The target was uroporphyrin-III C-methyltransferase, with this sequence: MSLSLKRAYEPADKSDGVRVLVDRLWPRGVKKAEASIDLWRKELAPSTELRKWFGHDPEKWSEFQQRYRAELKDNPGLAEIRALVREGKVTLIYGAKDEEHNQALVLKEVLEHGT

The starting minibinder read: GIEKAEYYLNKVEKYGSKDYLYEFTLEFIDFYEIRKKKSEKEQAQYGEAISEVLGRSDKIFNLFVEASKEMLDEKEAKEFLAFIEKMAKEAQ

Predicted structure:
């Protein structure tokens, strides 16, 4: 019914619902046995080339959003997550330190609004 | 690239930092993911660099292996490490 974001380094809570990691790589320092990650969907993360180009540079944020949306076009993983959201709460988990300029924000918008 | 991996390796050797080890390992993972877009010459050059950089000591190689298993899922880690070992042997 709703879709939220949470950093991998914040404590897991039952109210998170289904916890879906959307990073390409496992978050540094997070133990897999303790992370409570229900699904790891690295296929939804930006391509390696796009991630390296972006480098978490806020000046590239506008173009990053456009390019990542293009990569997500026709990604079958979107339908999977949308189906989970229809069944209950889903939280996208991400590792990036910059909470205002990260791929999970874009993915959430795409899941909620398309494109 | 290779030059960034050597930079990070020198930092790992000098300071023993897990952060630099992670960045060092990531350079090889990123290369592996895009390797088919590289020419055969570029792939051979990376193989030689892999052999030289990861052959410096068993300790560095073991740390690299453990970092790889942390960063990747089990299946990907096995495939990646098999690729690394193949490239290192072919570059001897």
């Amino acid at each position: 019914m709703s879709l939220s974001l949470k950093r991998a380094y914040e404590p897991a809570d039952k109210s998170d619902g289904v916890r879906v990691l959307v990073d390409r790589l496992w978050p540094r320092g997070v133990k897999k046995a303790e992370a409570s990650i229900d699904l790891w969907r690295k296929e939804l993360a930006p391509s390696t080339e796009l991630r390296k180009w972006f480098g978490h540079d806020p000046e590239k944020w506008s173009e990053f959003q456009q390019r990542y949306r293009a990569e997500l076009k026709d990604n079958p993983g979107l339908a999977e997550i949308r189906a989970l959201v229809r069944e209950g709460k889903v939280t996208l988990i991400y590792g990036a330190k910059d909470e205002e300029h990260n791929q999970a924000l874009v993915l959430k918008e795409v899941l909620e609004h398309g494109t | 690239g290779i030059e960034k991996a050597e930079y990070y390796l020198n930092k790992v050797e000098k300071y023993g930092s897990k952060d630099y080890l992670y960045e060092f390992t990531l350079e090889f993972i990123d290369f592996y993911e895009i390797r088919k877009k590289k020419s055969e010459k570029e792939q051979a050059q990376y193989g030689e660099a892999i052999s030289e950089v990861l052959g410096r000591s068993d300790k560095i190689f073991n740390l690299f292996v453990e970092a790889s298993k942390e960063m990747l899922d089990e299946k990907e880690a096995k495939e990646f490490l098999a690729f690394i070992e193949k490239m290192a042997k072919e570059a001897q």

All structures and effects on binding were computed by a model, and none was measured.

The first round made the substitution K37N in the binder's helix 2, where Lys37 formed a salt bridge with the target's Glu49. Bearing K37N, the binder was predicted to bind more strongly, and it became the incumbent. Asn37 hydrogen-bonded to the same glutamate, though the contacts did not explain why this beat a charge pair.

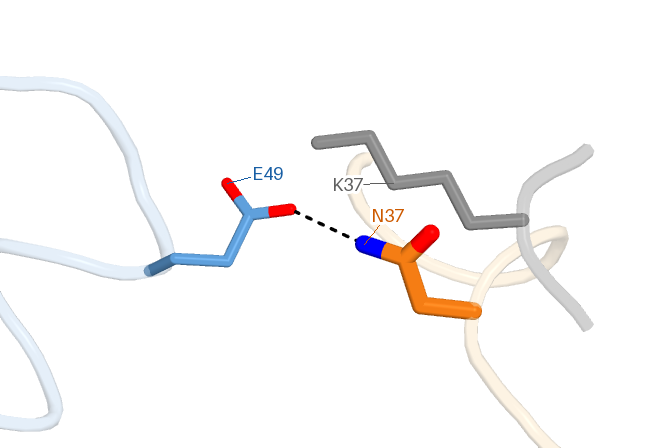
K37N is shown near the target's Glu49, with the old side chain gray, the new one orange and target residues blue. Dashes in these pictures mark polar contacts in a single prediction; some don't hold up in repeat predictions, and the text doesn't count them.

Next came E33R, a turn earlier in that helix, where Glu33 lay against the target's Arg24 and Thr48 and paired with the arginine's charge. On this prediction, E33R would make binding far weaker, so the incumbent stayed. The model could not place the variant reliably; plausibly, attraction to Arg24 had turned into repulsion.

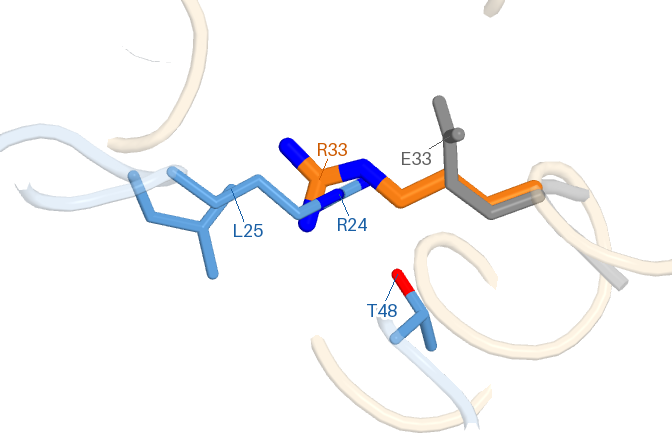
E33R is overlaid on the earlier design's pose, beside the target's Arg24, Leu25 and Thr48.

Round three tried E23D, shortening a helix 2 glutamate that had no lasting contact with the target. Predicted binding, given E23D, rose, and the substitution was kept. Asp23 formed a salt bridge with the target's Arg28, and the binder's Asp19 gained a backbone hydrogen bond with that residue, while its Asp30 lost a bridge to the target's Lys52. The shorter side chain probably held its charge in a better place for Arg28.

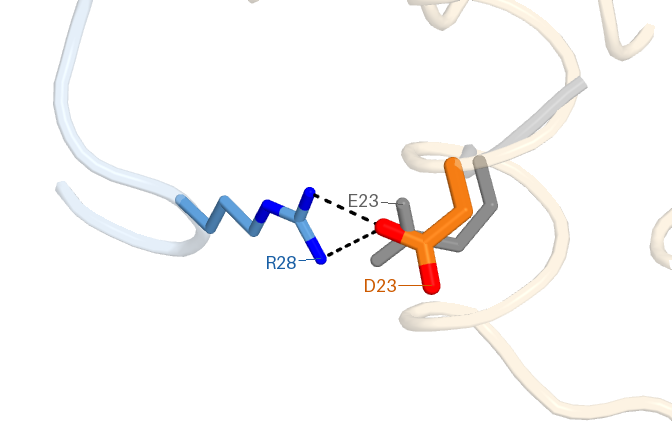
E23D is shown with the target's Arg28.

Round four moved to helix 4 with M71G. The backbone of Met71 was hydrogen-bonded to that of the target's Trp26. M71G greatly weakened computed binding and was dropped. No dependable pose emerged. Glycine can make the same backbone bond, so the likelier trouble was its flexibility or the loss of a supporting side chain.

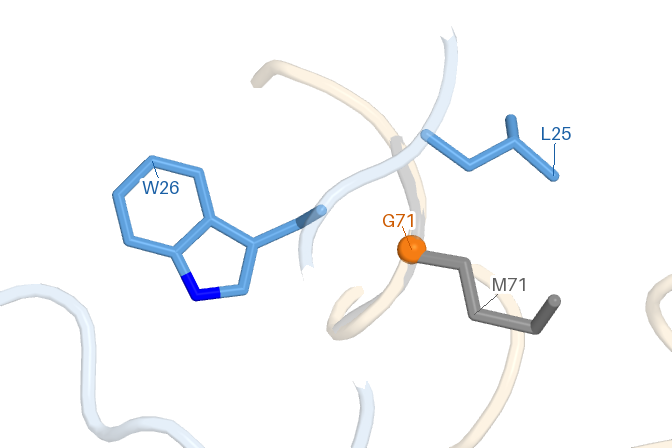
M71G is shown with the target's Leu25 and Trp26.

Round five tried E33D, at the glutamate that bridged to the target's Arg24 and hydrogen-bonded to its Thr48. Taken on its own, E33D appeared to favor binding in the model, and it joined the incumbent. Asp33 kept both bonds and nestled against Thr48, while the binder's Glu76 gained a salt bridge with the target's Lys42. The same charge on a shorter arm may have allowed a snugger fit.

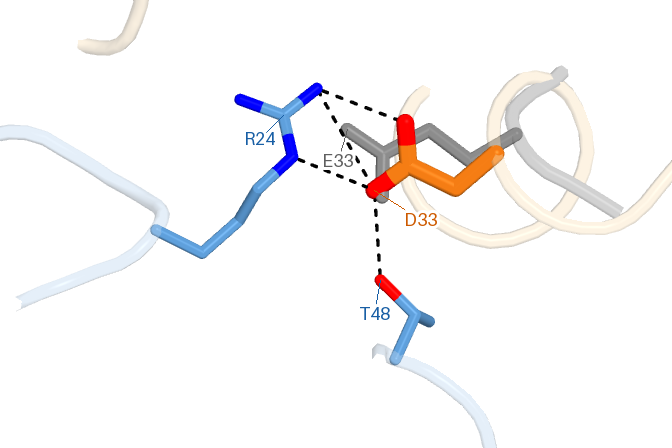
E33D is shown with the target's Arg24 and Thr48.

In round six, E76M replaced that helix 5 glutamate, which now bridged to both Arg24 and Lys42 of the target. By the model's reckoning, the variant was a far weaker binder than the incumbent, and it was set aside. Met76 only grazed the two residues, presumably because a neutral side chain offered their positive charges nothing.

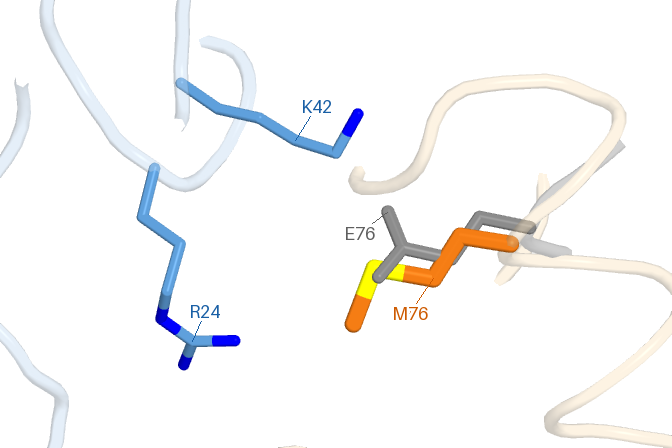
E76M is shown with the target's Arg24 and Lys42.

Round seven combined Y22E and L26F in helix 2 with E70W in helix 4. Tyr22 rested on the target's Arg28, Leu26 brushed the target's Leu25, Arg28 and Arg51, and Glu70 just reached the target's Trp26 and Lys32. Bearing all three substitutions, the binder was predicted to bind much less strongly, and none was kept.

Yet Glu22 bridged to Arg28, Phe26 leaned on Leu25 and Arg51, and Trp70 lay along the target's Trp26, Pro27 and Arg28, with a backbone hydrogen bond to Lys32. Meanwhile the binder's Asp19 lost its bridge to Arg28, and its Lys69 lost a backbone bond with Lys32. The added bulk may have disturbed the fit, but no single substitution could be blamed.

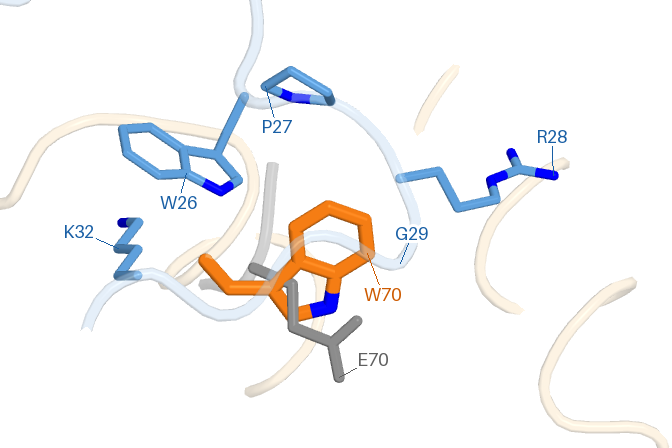
E70W is shown with the target's Trp26, Pro27, Arg28, Gly29 and Lys32.

Round eight brought D19Y, Y22D and N37H, all in helix 2. Asp19 held the target's Arg28 by a salt bridge and a backbone hydrogen bond, Tyr22 lay against that arginine, and Asn37 hydrogen-bonded to the target's Glu49. On this prediction, the trio would make binding weaker, so the incumbent stood. Tyr19 and Asp22 hardly reached Arg28, and His37 rested on Glu49 without the hydrogen bond. A looser hold on either target residue could have contributed.

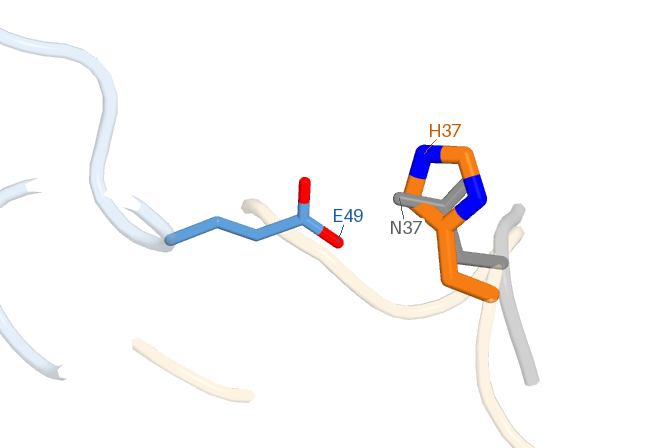
N37H is shown with the target's Glu49.

Round nine stayed in helix 2 with L26E, R35Y and N37K. Leu26 skimmed the target's Leu25, Arg28 and Arg51, Arg35 had no regular partner across the interface, and Asn37 bonded to the target's Glu49. Modelled binding, given these substitutions, rose, and all three were carried forward.

Glu26 sat against Leu25 and bridged to Arg28, the restored Lys37 bridged to Glu49, and Tyr35 found no regular partner either. Elsewhere the binder's Glu27 gained a bridge to the target's Lys52, while its Asp19 lost the one to Arg28. The binder's Lys4 and Lys36 also came near like charges, the target's Lys52 and Arg24 respectively. Another acid beside Arg28 was a plausible source of the gain, though this round did not isolate it.

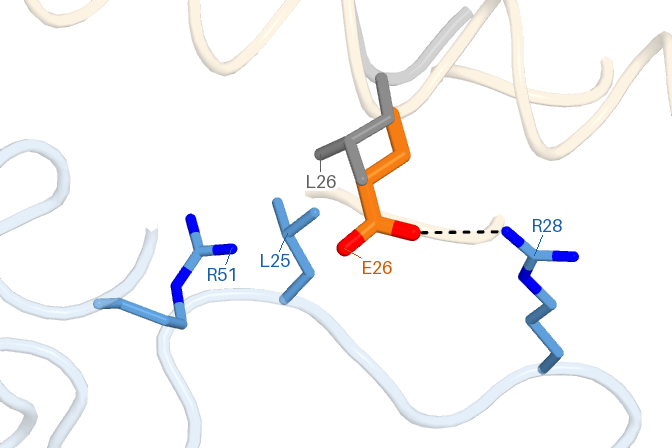
L26E is shown with the target's Leu25, Arg28 and Arg51.

Round ten tried E70D in helix 4, where Glu70 made only glancing contact with the target's Trp26 and Lys32. E70D had essentially no effect on predicted binding and was not adopted. Asp70 was just as peripheral, which probably explained why the acid's length mattered so little.

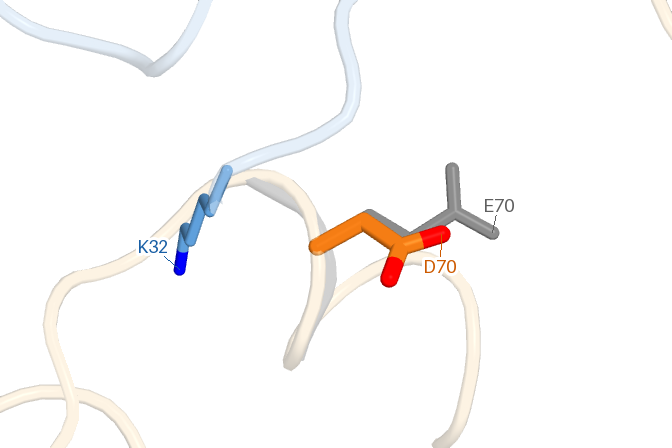
E70D is shown with the target's Lys32.

In round eleven, I34L changed a helix 2 isoleucine that lay against the target's Thr48 and Glu49. Taken on its own, I34L appeared roughly neutral for computed binding, and isoleucine stayed. Leu34 covered the same residues, suggesting that either aliphatic shape would serve. The binder's Lys36 no longer sat near the target's Arg24, without evident benefit.

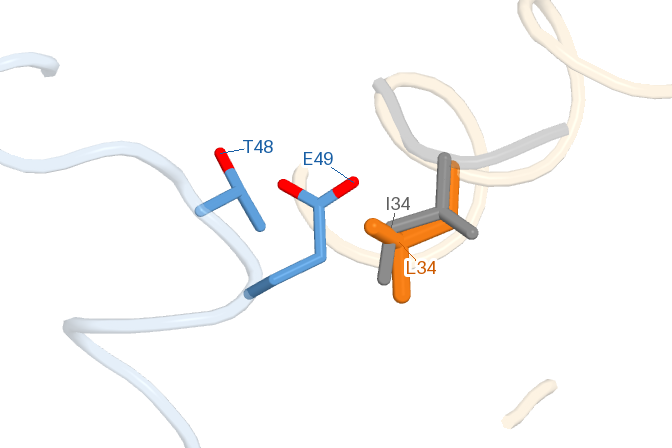
I34L is shown with the target's Thr48 and Glu49.

Round twelve made M71L, at the helix 4 residue bonded backbone to backbone with the target's Trp26. By the model's reckoning, this variant was about as good a binder as the incumbent, which kept its place. Leu71 preserved the bond. Leucine and methionine are both hydrophobic and comfortable in helices, so either could probably steady this stretch as glycine could not.

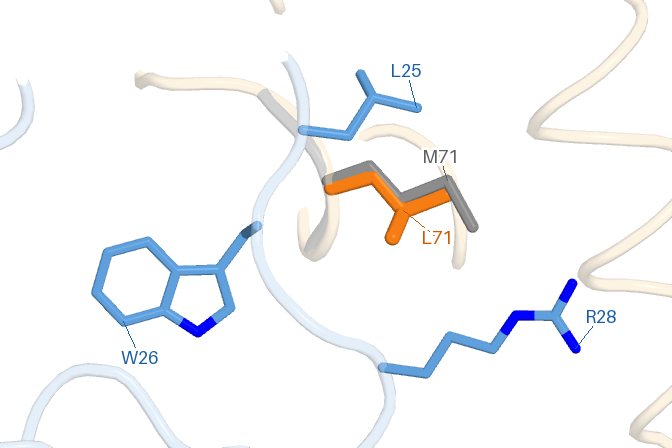
M71L is shown with the target's Leu25, Trp26 and Arg28.

Round thirteen tested E26W in helix 2, where the binder's Glu26 touched the target's Leu25 and bridged to its Arg28. Bearing E26W, the binder was expected to bind less strongly, and glutamate was retained. The tryptophan still met Leu25 but could form no salt bridge, suggesting that charge was worth more here than hydrophobic surface.

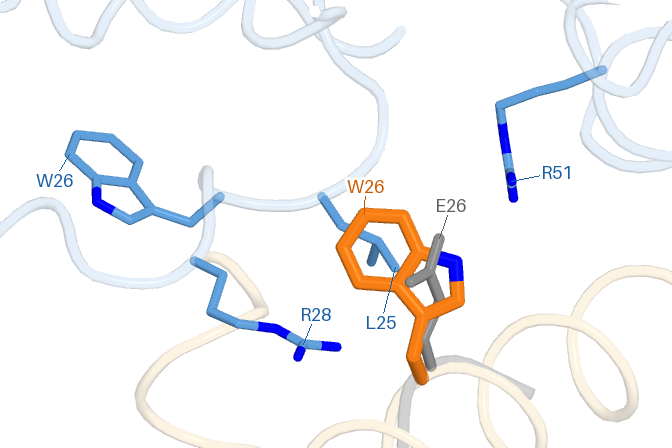
The binder's E26W is shown with the target's Leu25, Trp26, Arg28 and Arg51.

Round fourteen turned to N62K, at a helix 4 asparagine with no persistent target contact. On this prediction, N62K would leave binding much the same, and the incumbent remained. Lys62 did not engage the target either, and its charge was probably too distant to matter.

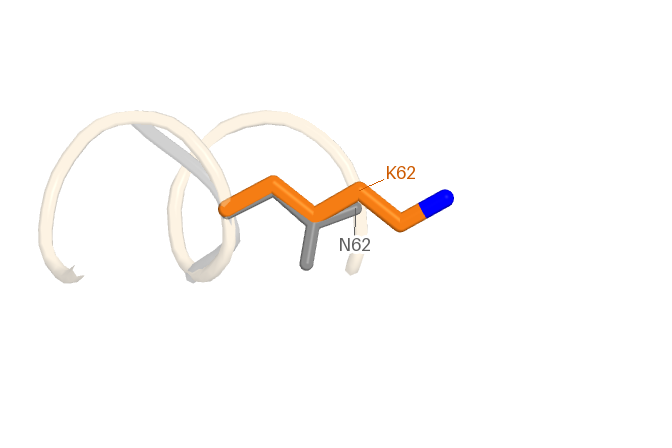
N62K is shown with no target residue near enough to draw.

Round fifteen joined Y22R and D33F in helix 2 with D73A in a loop. Tyr22 lay on the target's Arg28, Asp33 bonded to the target's Arg24 and Thr48, and Asp73 rested on the target's Trp40 while bridging to its Lys42. Computed binding, given these substitutions, dropped steeply, and all were discarded.

Arg22 hydrogen-bonded to the backbone of the target's Trp26 but pressed its positive charge against Arg28. Phe33 merely leaned on Arg24, and Ala73 on Trp40 and Lys42. Among other shifts, the binder's Asp19 regained its bridge to Arg28, and its Ile29 left the target's Leu25. Removing two acids and adding a base likely suited this positive surface poorly, though each substitution's share was unknown.

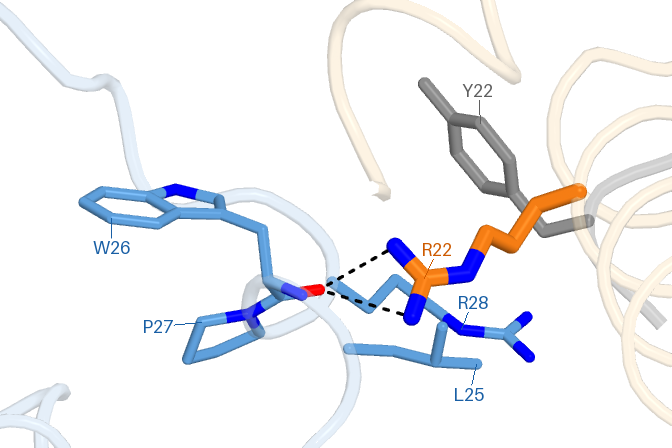
Y22R is shown with the target's Leu25, Trp26, Pro27 and Arg28.

Round sixteen made D33Q alone, replacing the aspartate that bridged to the target's Arg24 and hydrogen-bonded to its Thr48. D33Q weakened predicted binding, so aspartate stayed. Gln33 touched both residues, but offered Arg24 only a neutral hydrogen bond and made none to Thr48. The binder's Ile29 again parted from the target's Leu25. Like the other variants at position 33, this one pointed to a preference for negative charge.

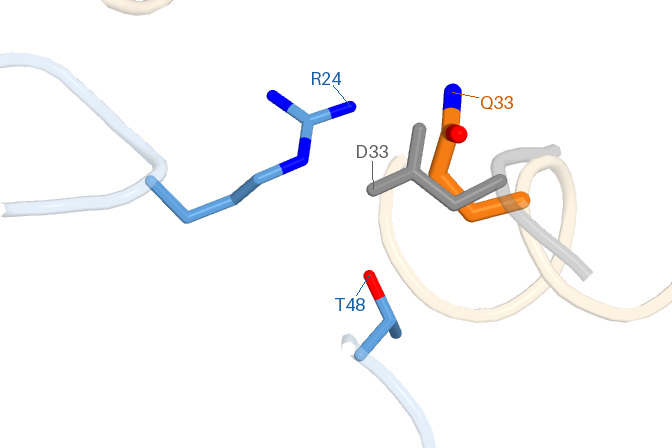
D33Q is shown with the target's Arg24 and Thr48.

Round seventeen tried D30E in helix 2, where Asp30 lay against the target's Thr48 and Lys52 and bridged to its Arg51 and Lys52. Taken on its own, D30E appeared about neutral in the model and was not taken up. Glu30 kept those contacts and added packing against Arg51, while the binder's Lys4 no longer neared Lys52. Either acid seemed able to reach both charges.

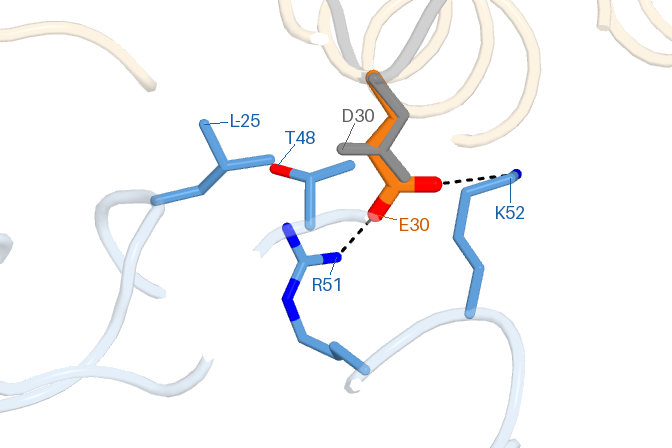
D30E is shown with the target's Leu25, Thr48, Arg51 and Lys52.

The best design overall was therefore the incumbent from round nine, carrying E23D, L26E, E33D and R35Y, with position 37 back at lysine. It was predicted to bind far better than the start, through a confidently modelled interface. Its sequence was: GIEKAEYYLNKVEKYGSKDYLYDFTEEFIDFYDIYKKKSEKEQAQYGEAISEVLGRSDKIFNLFVEASKEMLDEKEAKEFLAFIEKMAKEAQ

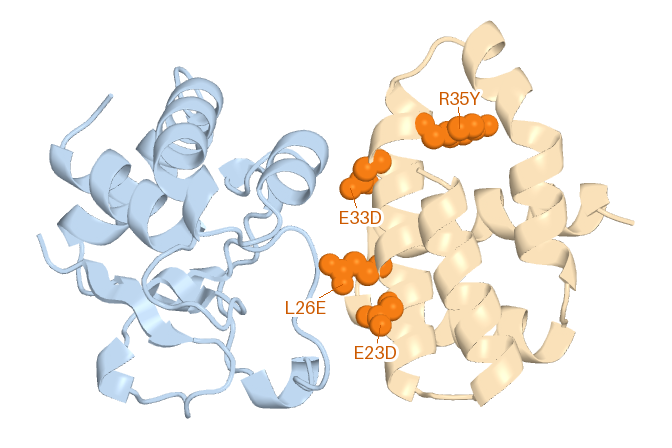
The final complex is shown with the target pale blue, the binder pale orange and side chains that differ from the start as orange spheres.

So what did this target want? The predictions favored acids facing its arginines and lysines, mostly along the binder's helix 2: Asp23 and Glu26 for the target's Arg28, Glu27 for its Lys52, and either acid at position 30 for its Arg51 and Lys52. At position 33, facing the target's Arg24 and Thr48, they preferred aspartate to glutamate. Farther along the binder, Asp73 paired with the target's Lys42, and Glu76 with Arg24.

Around those charges, the favored binder used Tyr22, Ile29 and isoleucine or leucine at 34 for packing, lysine or asparagine at 37 for the target's Glu49, and methionine or leucine at 71 behind the backbone bond to the target's Trp26. The predictions argued against neutral or positive residues at 33, trading the acids at 26 or 76 for hydrophobic ones, and glycine at 71.